The target is the Prs ADP-ribosylating antitoxin from Sphingobium sp., or possibly one domain of it. Its site spans helices and loops, mixing hydrophobic side chains with several acidic ones.

Target sequence: MSELETGARKAQGKGTPPFAYKALYRASPVDRIGVIKKGVAASDLKRFIAALHVDQKVMFDALNLKTATVNKKAANNQPLSTEDSERVLGLAKLVGQLEDMVEESGETDGFDAPEWLSSWLRQPLPALGGVNPIDLLDTMEGQAVVSRALAQIQSGAFA

The starting design, a helical minibinder of 81 residues: MSKNQKDTRKLIKMMYKASKSEEEFRKRMTIMGLFPPDKFIEELISNGSSDELSPENEKIWENYLKYREKKLKEFEEKKKQ

Here is the predicted structure of the unmutated complex.
Amino acid sequence: MSELETGARKAQGKGTPPFAYKALYRASPVDRIGVIKKGVAASDLKRFIAALHVDQKVMFDALNLKTATVNKKAANNQPLSTEDSERVLGLAKLVGQLEDMVEESGETDGFDAPEWLSSWLRQPLPALGGVNPIDLLDTMEGQAVVSRALAQIQSGAFA
Amino acid sequence: MSKNQKDTRKLIKMMYKASKSEEEFRKRMTIMGLFPPDKFIEELISNGSSDELSPENEKIWENYLKYREKKLKEFEEKKKQ
């Protein structure tokens, strides 16, 4: 069983993160596709959004998720669609990217990557032409733009 | 000081350590959307691993964060109408 698949299923306890963010980020594309196709449990999504410390409606809108659909699937212990799961796991992957960047610096003690990232996503960024990164999360192309900004910070490769 | 504030200081220190020049550091800060006053940066970097700053620079930091929070509220109001 891959670390990615285990991480996606570890979101059982109240104090346990809903996803293994760093493992999701570090995984191969093939392993991530497997988790995406399996689908995100709607209850895990709700725990993930809670960990972001942001209004649920704001994040559901950002990820193009319908509240009624998520709530119905949570009540029925059903996973999100593949398409919705891809956007949700994409955001979790961005959290993992930030965790990986902070860990490489040796400054990992107590850093709350989900909360920090969600705050950063809501800021207008000059590097994105004044766009708020949260407005790019509803497509995988937009999430790739956000990921590239983080990668430039981590690597120092600005070209 | 809030958790987000402490984490932001950690990221600023991290970006400084990763940078080979002032120009590179400023590029990282720009990409992250972080524009704190120079006096705050100078003390934060010189303090090593300590997060405690002079009362003057703590006030400067608080004022900067109030400005950022105001801009966030304006964004959220604009998004609703």
């Amino acid at each position: 069983m891959s670390e990615l698949e285990t991480g996606a299923r570890k979101a059982q306890g109240k104090g346990t993160p809903p996803f293994a963010y760093k493992a999701l980020y570090r995984a191969s594309p093939v392993d991530r596709i497997g988790v995406i196709k399996k689908g995100v449990a709607a209850s895990d999504l709700k725990r993930f959004i809670a960990a972001l410390h942001v209004d649920q409606k704001v994040m559901f809108d950002a990820l193009n998720l319908k509240t009624a659909t998520v709530n119905k699937k949570a009540a029925n212990n059903q996973p999100l669609s593949t398409e919705d799961s891809e956007r949700v796991l994409g955001l979790a992957k961005l959290v993992g990217q930030l965790e990986d960047m902070v860990e490489e610096s040796g400054e990992t003690d107590g850093f709350d990557a989900p909360e920090w990232l969600s705050s950063w996503l809501r800021q207008p960024l000059p590097a994105l032409g004044g766009v708020n990164p949260i407005d790019l999360l509803d497509t995988m192309e937009g999430q790739a733009v956000v990921s590239r900004a983080l990668a430039q910070i981590q690597s120092g490769a600005f070209a | 000081m809030s958790k987000n504030q402490k984490d932001t200081r950690k990221l600023i220190k991290m970006m400084y350590k990763a940078s080979k020049s002032e120009e590179e550091f400023r590029k990282r800060m720009t990409i992250m959307g972080l524009f704190p006053p120079d006096k705050f940066i100078e003390e934060l970097i010189s303090n090593g691993s300590s997060d405690e700053l002079s009362p003057e620079n703590e006030k400067i930091w608080e004022n900067y964060l109030k400005y950022r929070e105001k801009k966030l509220k304006e964004f959220e109001e604009k998004k609703k109408q």

All structures and binding effects here come from computer models, not measurements.

At the start, the binder's first helix sets L11 against target F111 and W116, its second sets R28, I31 and M32 against target I153, and its fourth forms salt bridges with target R122 and D135. Each mutant is built on the current lead, initially this design.

Where does R28L+R68N+K79E land relative to the starting design? Below it in predicted binding. Leucine cannot make binder R28's hydrogen bond to the target's I153 backbone, and reversing the charge at 79 breaks the salt bridge to target D135. Either loss could matter, while binder R68 only grazes the target to begin with.

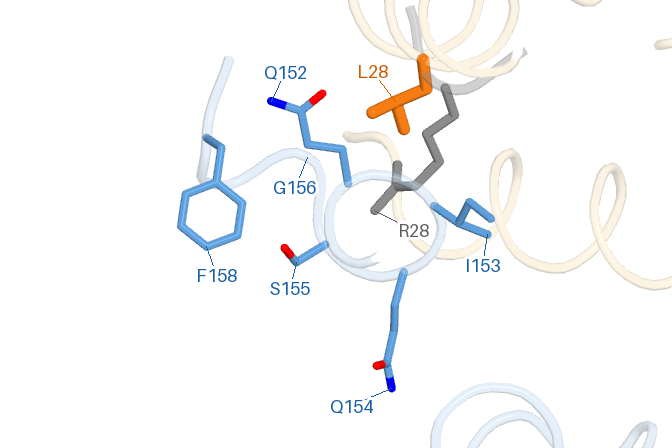
R28L near target Q152, I153 and F158, with the old side chain gray, the new one orange and target residues blue. Throughout, dashed lines are the polar contacts of just the one model drawn; some don't hold up in repeat predictions, and the text doesn't count them.

Does N4Q make the binder less effective? No, it is predicted to be about equally effective. The longer amide reaches target W116, which asparagine only brushes, but the swap is not kept.

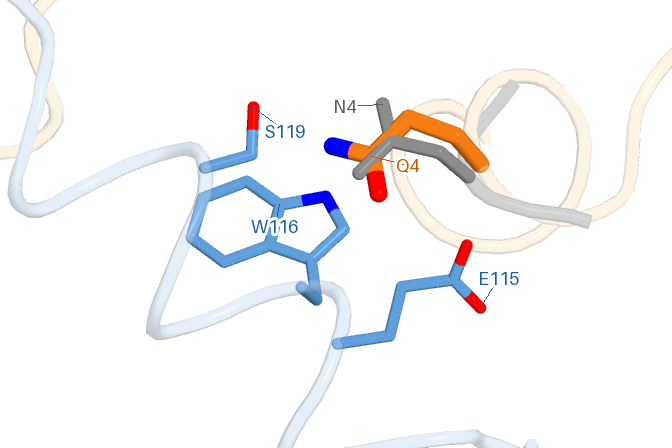
N4Q beside target E115, W116 and S119.

Would I regret ordering N4Q+M14L+I31L? Not really; modelled binding is about the same, and the lead stays. Binder Q4 hydrogen-bonds to target S119, L14 trades target M101 for E107, and L31 retains most of isoleucine's neighbors, as might be expected of conservative swaps.

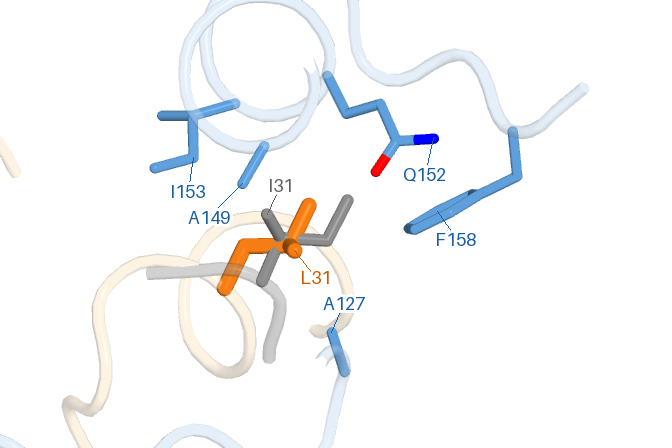
I31L among target A127, A149, Q152, I153 and F158.

Where does N4A+D7L+F35K stand against the current lead? Far below it in predicted binding, with no reliable placement on the target. In the lead, binder D7 hydrogen-bonds to the target's D112 backbone and binder F35 rests on target P126. Losing that polar side chain or that ring may be responsible.

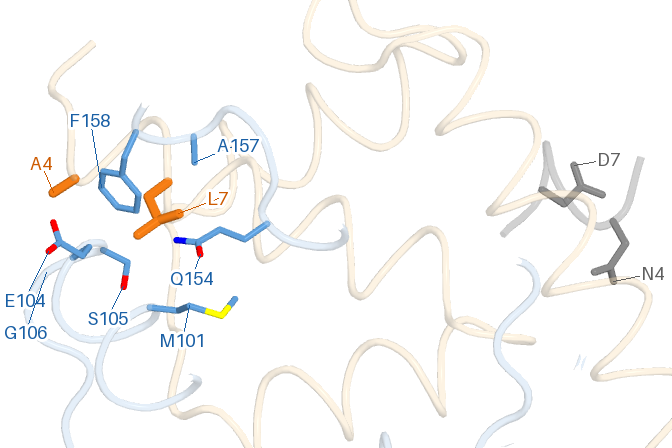
D7L and N4A, with the earlier binder overlaid on the new pose, near target M101, S105 and F158.

Does N4E+D7S+M14F weaken the binder? Yes, in the prediction. Serine preserves the bond to the target's D112 backbone and phenylalanine still meets target M101 and S105, but binder L11 loses target F111. The first helix may sit less well, though no single swap can be blamed.

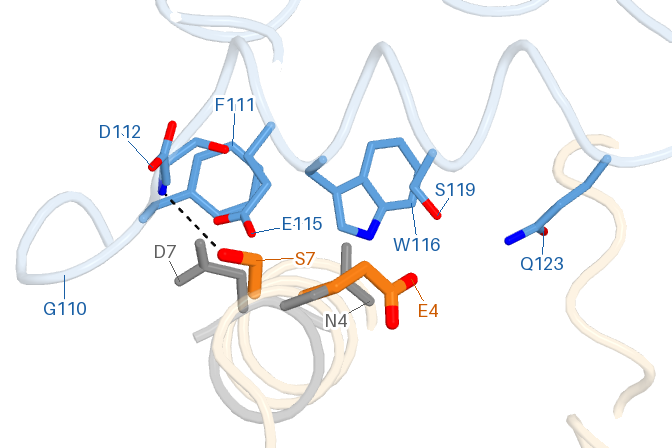
D7S and N4E near target F111, D112, W116 and S119.

Is N4Q+I31D+F35Y a mutant I'd regret? Not really; expected binding hardly moves, and it is not adopted. Aspartate gives up hydrophobic contact with target A149, I153 and F158, while tyrosine keeps a ring on target P126. Binder L11 gains target L98 and I153, which may compensate.

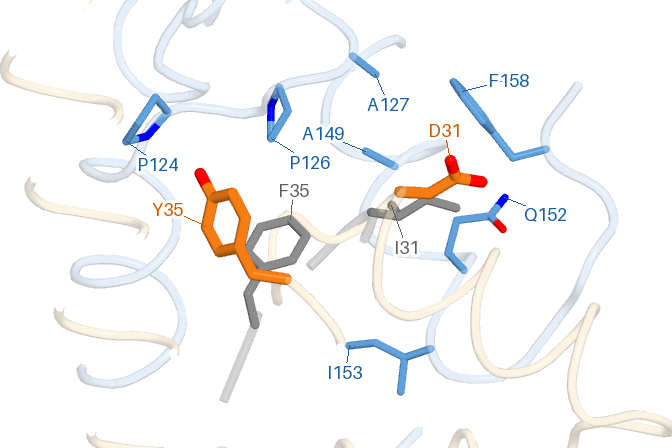
I31D and F35Y near target P126, A149, Q152 and I153.

How does R28M+M32V+L72Y compare with the current lead? It is predicted to bind less well. Methionine at 28 drops the bond to the target's I153 backbone, the shorter valine no longer reaches target W116, and tyrosine shifts from target R122 to Q123. A looser fit of the second helix is one plausible cause.

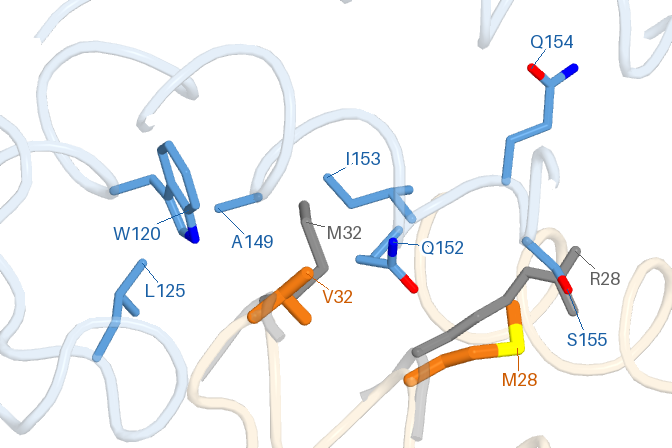
M32V and R28M near target W120, I153 and S155.

Does N4Q+I41V+W61F render the binder less effective? No, it is predicted to be more effective and becomes the current lead. None of the new side chains touches the target steadily, so direct contacts do not explain the gain. Binder L34 now meets target W116 and binder L72 meets target S119, perhaps reflecting a change in how the binder's helices fit together.

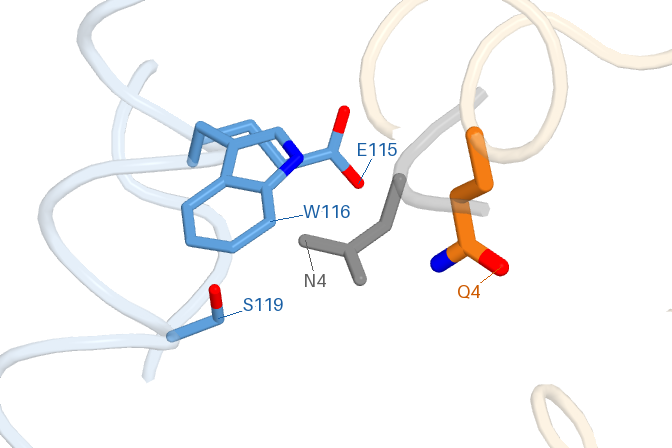
N4Q with target E115, W116 and S119.

Would I be sorry to order D7N+M14A+I31R? Probably; computed binding gets worse. Arginine adds hydrogen bonds to the target backbone at Q152, G156 and A157, but alanine is too short to cover target M101, V102 and S105 as methionine does. That loss may outweigh the new bonds.

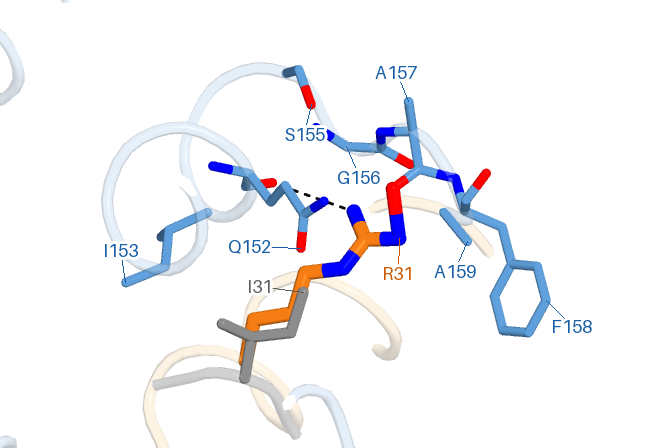
I31R near target Q152, I153, G156 and A157.

Where does K80Y land? Below the current lead in predicted binding. Tyrosine keeps contact with target V58 but cannot form lysine's salt bridge to target D55, suggesting that positive charge is useful here.

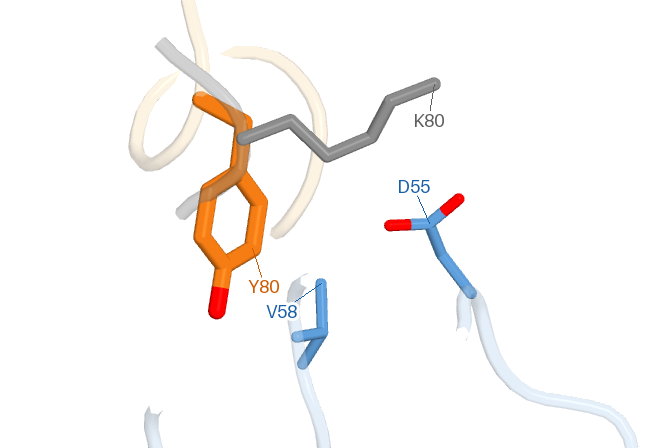
K80Y beside target D55 and V58.

Does K3E+D7Q+M14A make binding weaker? Yes, far weaker in the model, which finds no dependable bound arrangement. Binder K3 pairs with target D112 and E115 in the lead, so glutamate there probably meets repulsion. The other swaps alter a backbone-bonding side chain and remove methionine's bulk, and may add to the damage.

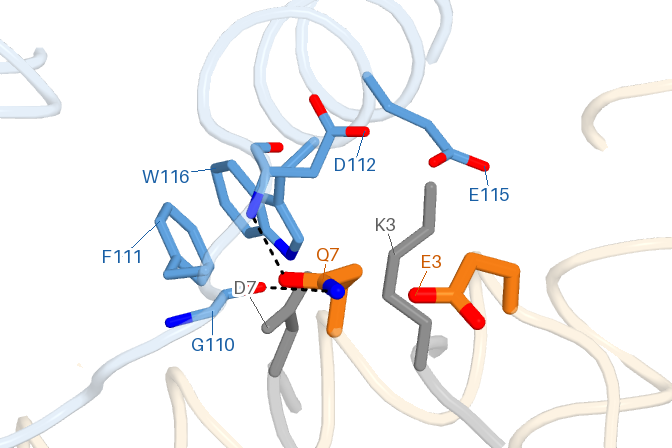
D7Q and K3E near target F111, D112 and E115.

Would I regret choosing Q4K+L11W+R28Q? Probably; predicted binding is far worse, and the binder's position is uncertain. Tryptophan may be too large for leucine's place against target F111 and W116, and glutamine may not reproduce arginine's contacts with target I153 and F158.

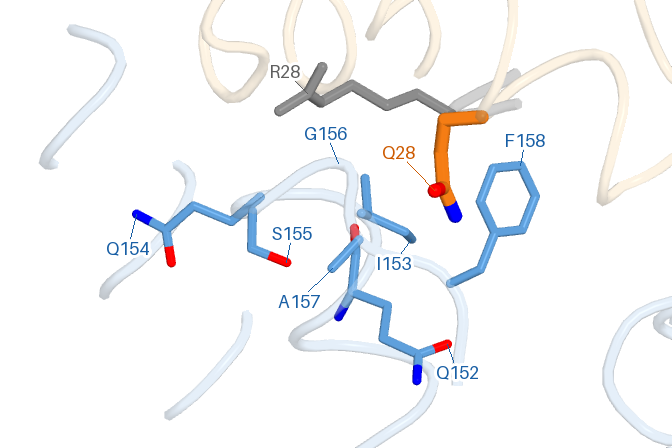
R28Q near target Q152, I153 and F158.

Where does M14L+K80Y fall relative to the current lead? Below it, as modelled. Branched leucine keeps target S105 but loses M101 and V102, and the salt bridge to target D55 disappears again. Since K80Y is unfavorable alone, the effect of M14L remains unclear.

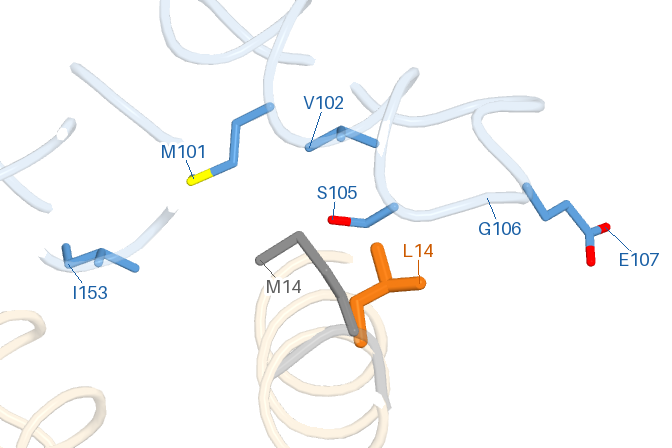
M14L near target M101, V102 and S105.

Is the binder less effective with T8L+L11E+R68N? Yes, it is predicted to be far less effective, with no trustworthy pose. Putting glutamate against the rings of target F111 and W116 would bury a charge, a likely cost. The mutant also replaces binder R68, which in this lead touches target W116 and hydrogen-bonds to target S119.

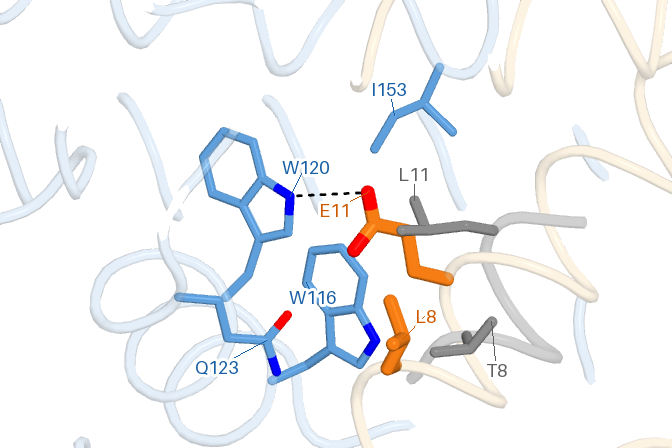
L11E and T8L, with the earlier binder overlaid on the new pose, near target W116, W120, Q123 and I153.

Is T8I+M15F+L72Q an order I'd regret? Probably; expected binding drops sharply. Isoleucine meets target W116 and phenylalanine keeps target I153, but glutamine loses leucine's hold on target S119 and R122. A loosened fourth helix or crowding from the new ring could contribute.

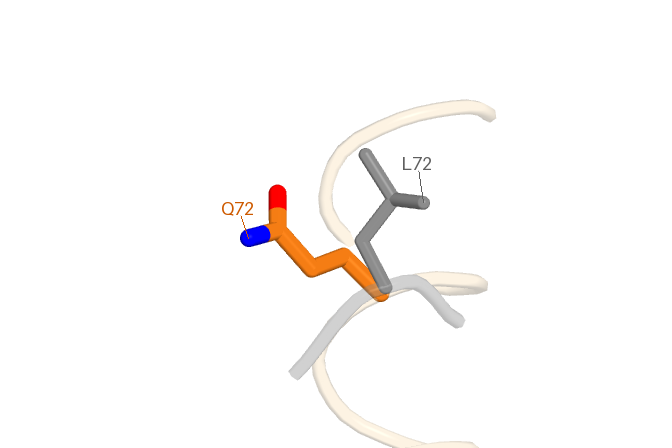
L72Q, with the earlier binder overlaid on the new pose and no target residue close enough to draw.

Where does L53I stand against the current lead? Above it in predicted binding, so it takes over as lead. This binder loop position has no lasting target contact with either side chain, and the contacts offer no explanation.

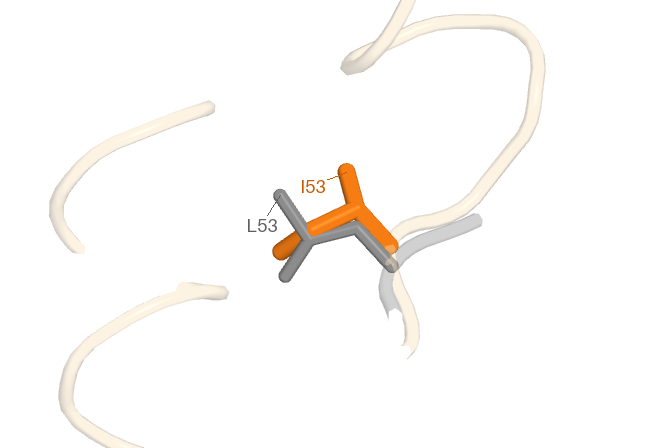
L53I, with no target residue close enough to draw.

Does P37S make the binder less effective? Yes, far less, according to the prediction. Neither residue holds the target, though elsewhere binder K3 loses its salt bridge to target D112 and binder M14 loses target V102. Proline's rigidity may shape a loop that positions the helices.

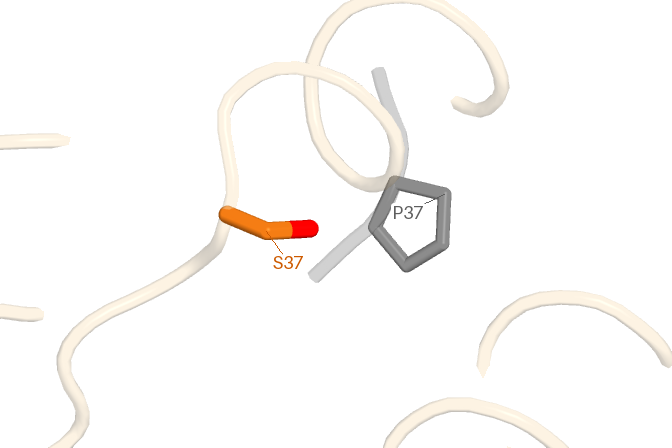
P37S, with the earlier binder overlaid on the new pose and no target residue near enough to show.

Would I regret ordering I31D+L65M? No, predicted binding improves slightly, and both swaps join the current lead. Aspartate touches target A127 in place of A149, Q152, I153 and F158, while methionine makes no steady contact. Binder Q4 gains target E115 and W116, and binder L11 reaches target I153, possibly offsetting the losses. Neither swap can be credited alone.

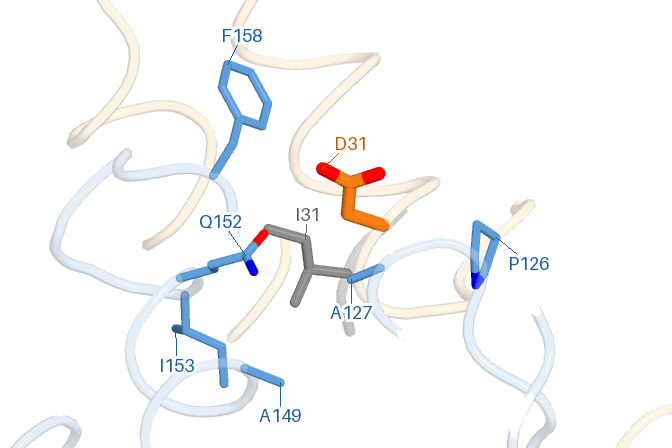
I31D near target A127, A149, Q152, I153 and F158.

Where does K6S+D31Y+R68N land? About on par in modelled binding, so the current lead stays. Tyrosine restores contact with target A149, Q152, I153 and F158, but binder K3 loses its bridge to target D112 and binder Q4 loses target W116, which may cancel the benefit. Binder S6 and N68 do not engage the target.

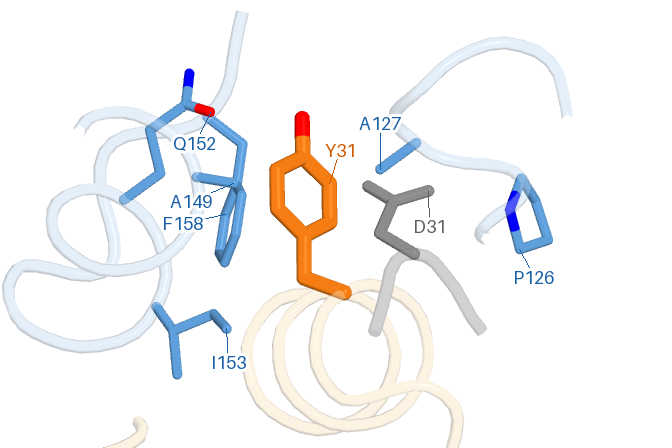
D31Y among target A127, A149, Q152, I153 and F158.

Which design comes out best overall? The one carrying N4Q+I31D+I41V+L53I+W61F+L65M, which is predicted to bind far better than the start, with a confidently modelled interface.

Its sequence: MSKQQKDTRKLIKMMYKASKSEEEFRKRMTDMGLFPPDKFVEELISNGSSDEISPENEKIFENYMKYREKKLKEFEEKKKQ

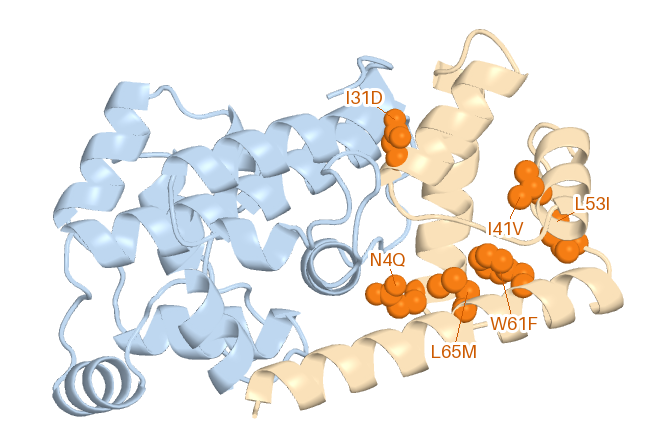
The whole final complex, with the target pale blue, the binder pale orange and side chains that differ from the start as orange spheres.

What does this target want from a binder? The predictions favor a hydrophobic center of moderately sized side chains: binder L11 against target F111 and W116, M14 against target M101 and V102, M15 against target I153, and M32 against target W120 and I153. Around it, they favor binder lysines facing acids, with K3 at target D112 and E115, K79 at target D135 and K80 at target D55. Binder D7 and R28 supply hydrogen bonds to the target backbone, while binder L72, F75 and the acidic E76 surround target R122. Of these positions, only 80 is tested alone.

The predictions disfavor losing binder K80 or P37, as well as mutants that include a reversed charge at 3 or 79, bulk or charge at 11, alanine at 14, or a replacement for R28 or L72. Binder position 31 appears to tolerate varied chemistry, and extra contacts there bring no evident benefit. The clearest predicted gains come from swaps with no steady target contact, so the binder's own framework deserves as much attention as its binding face.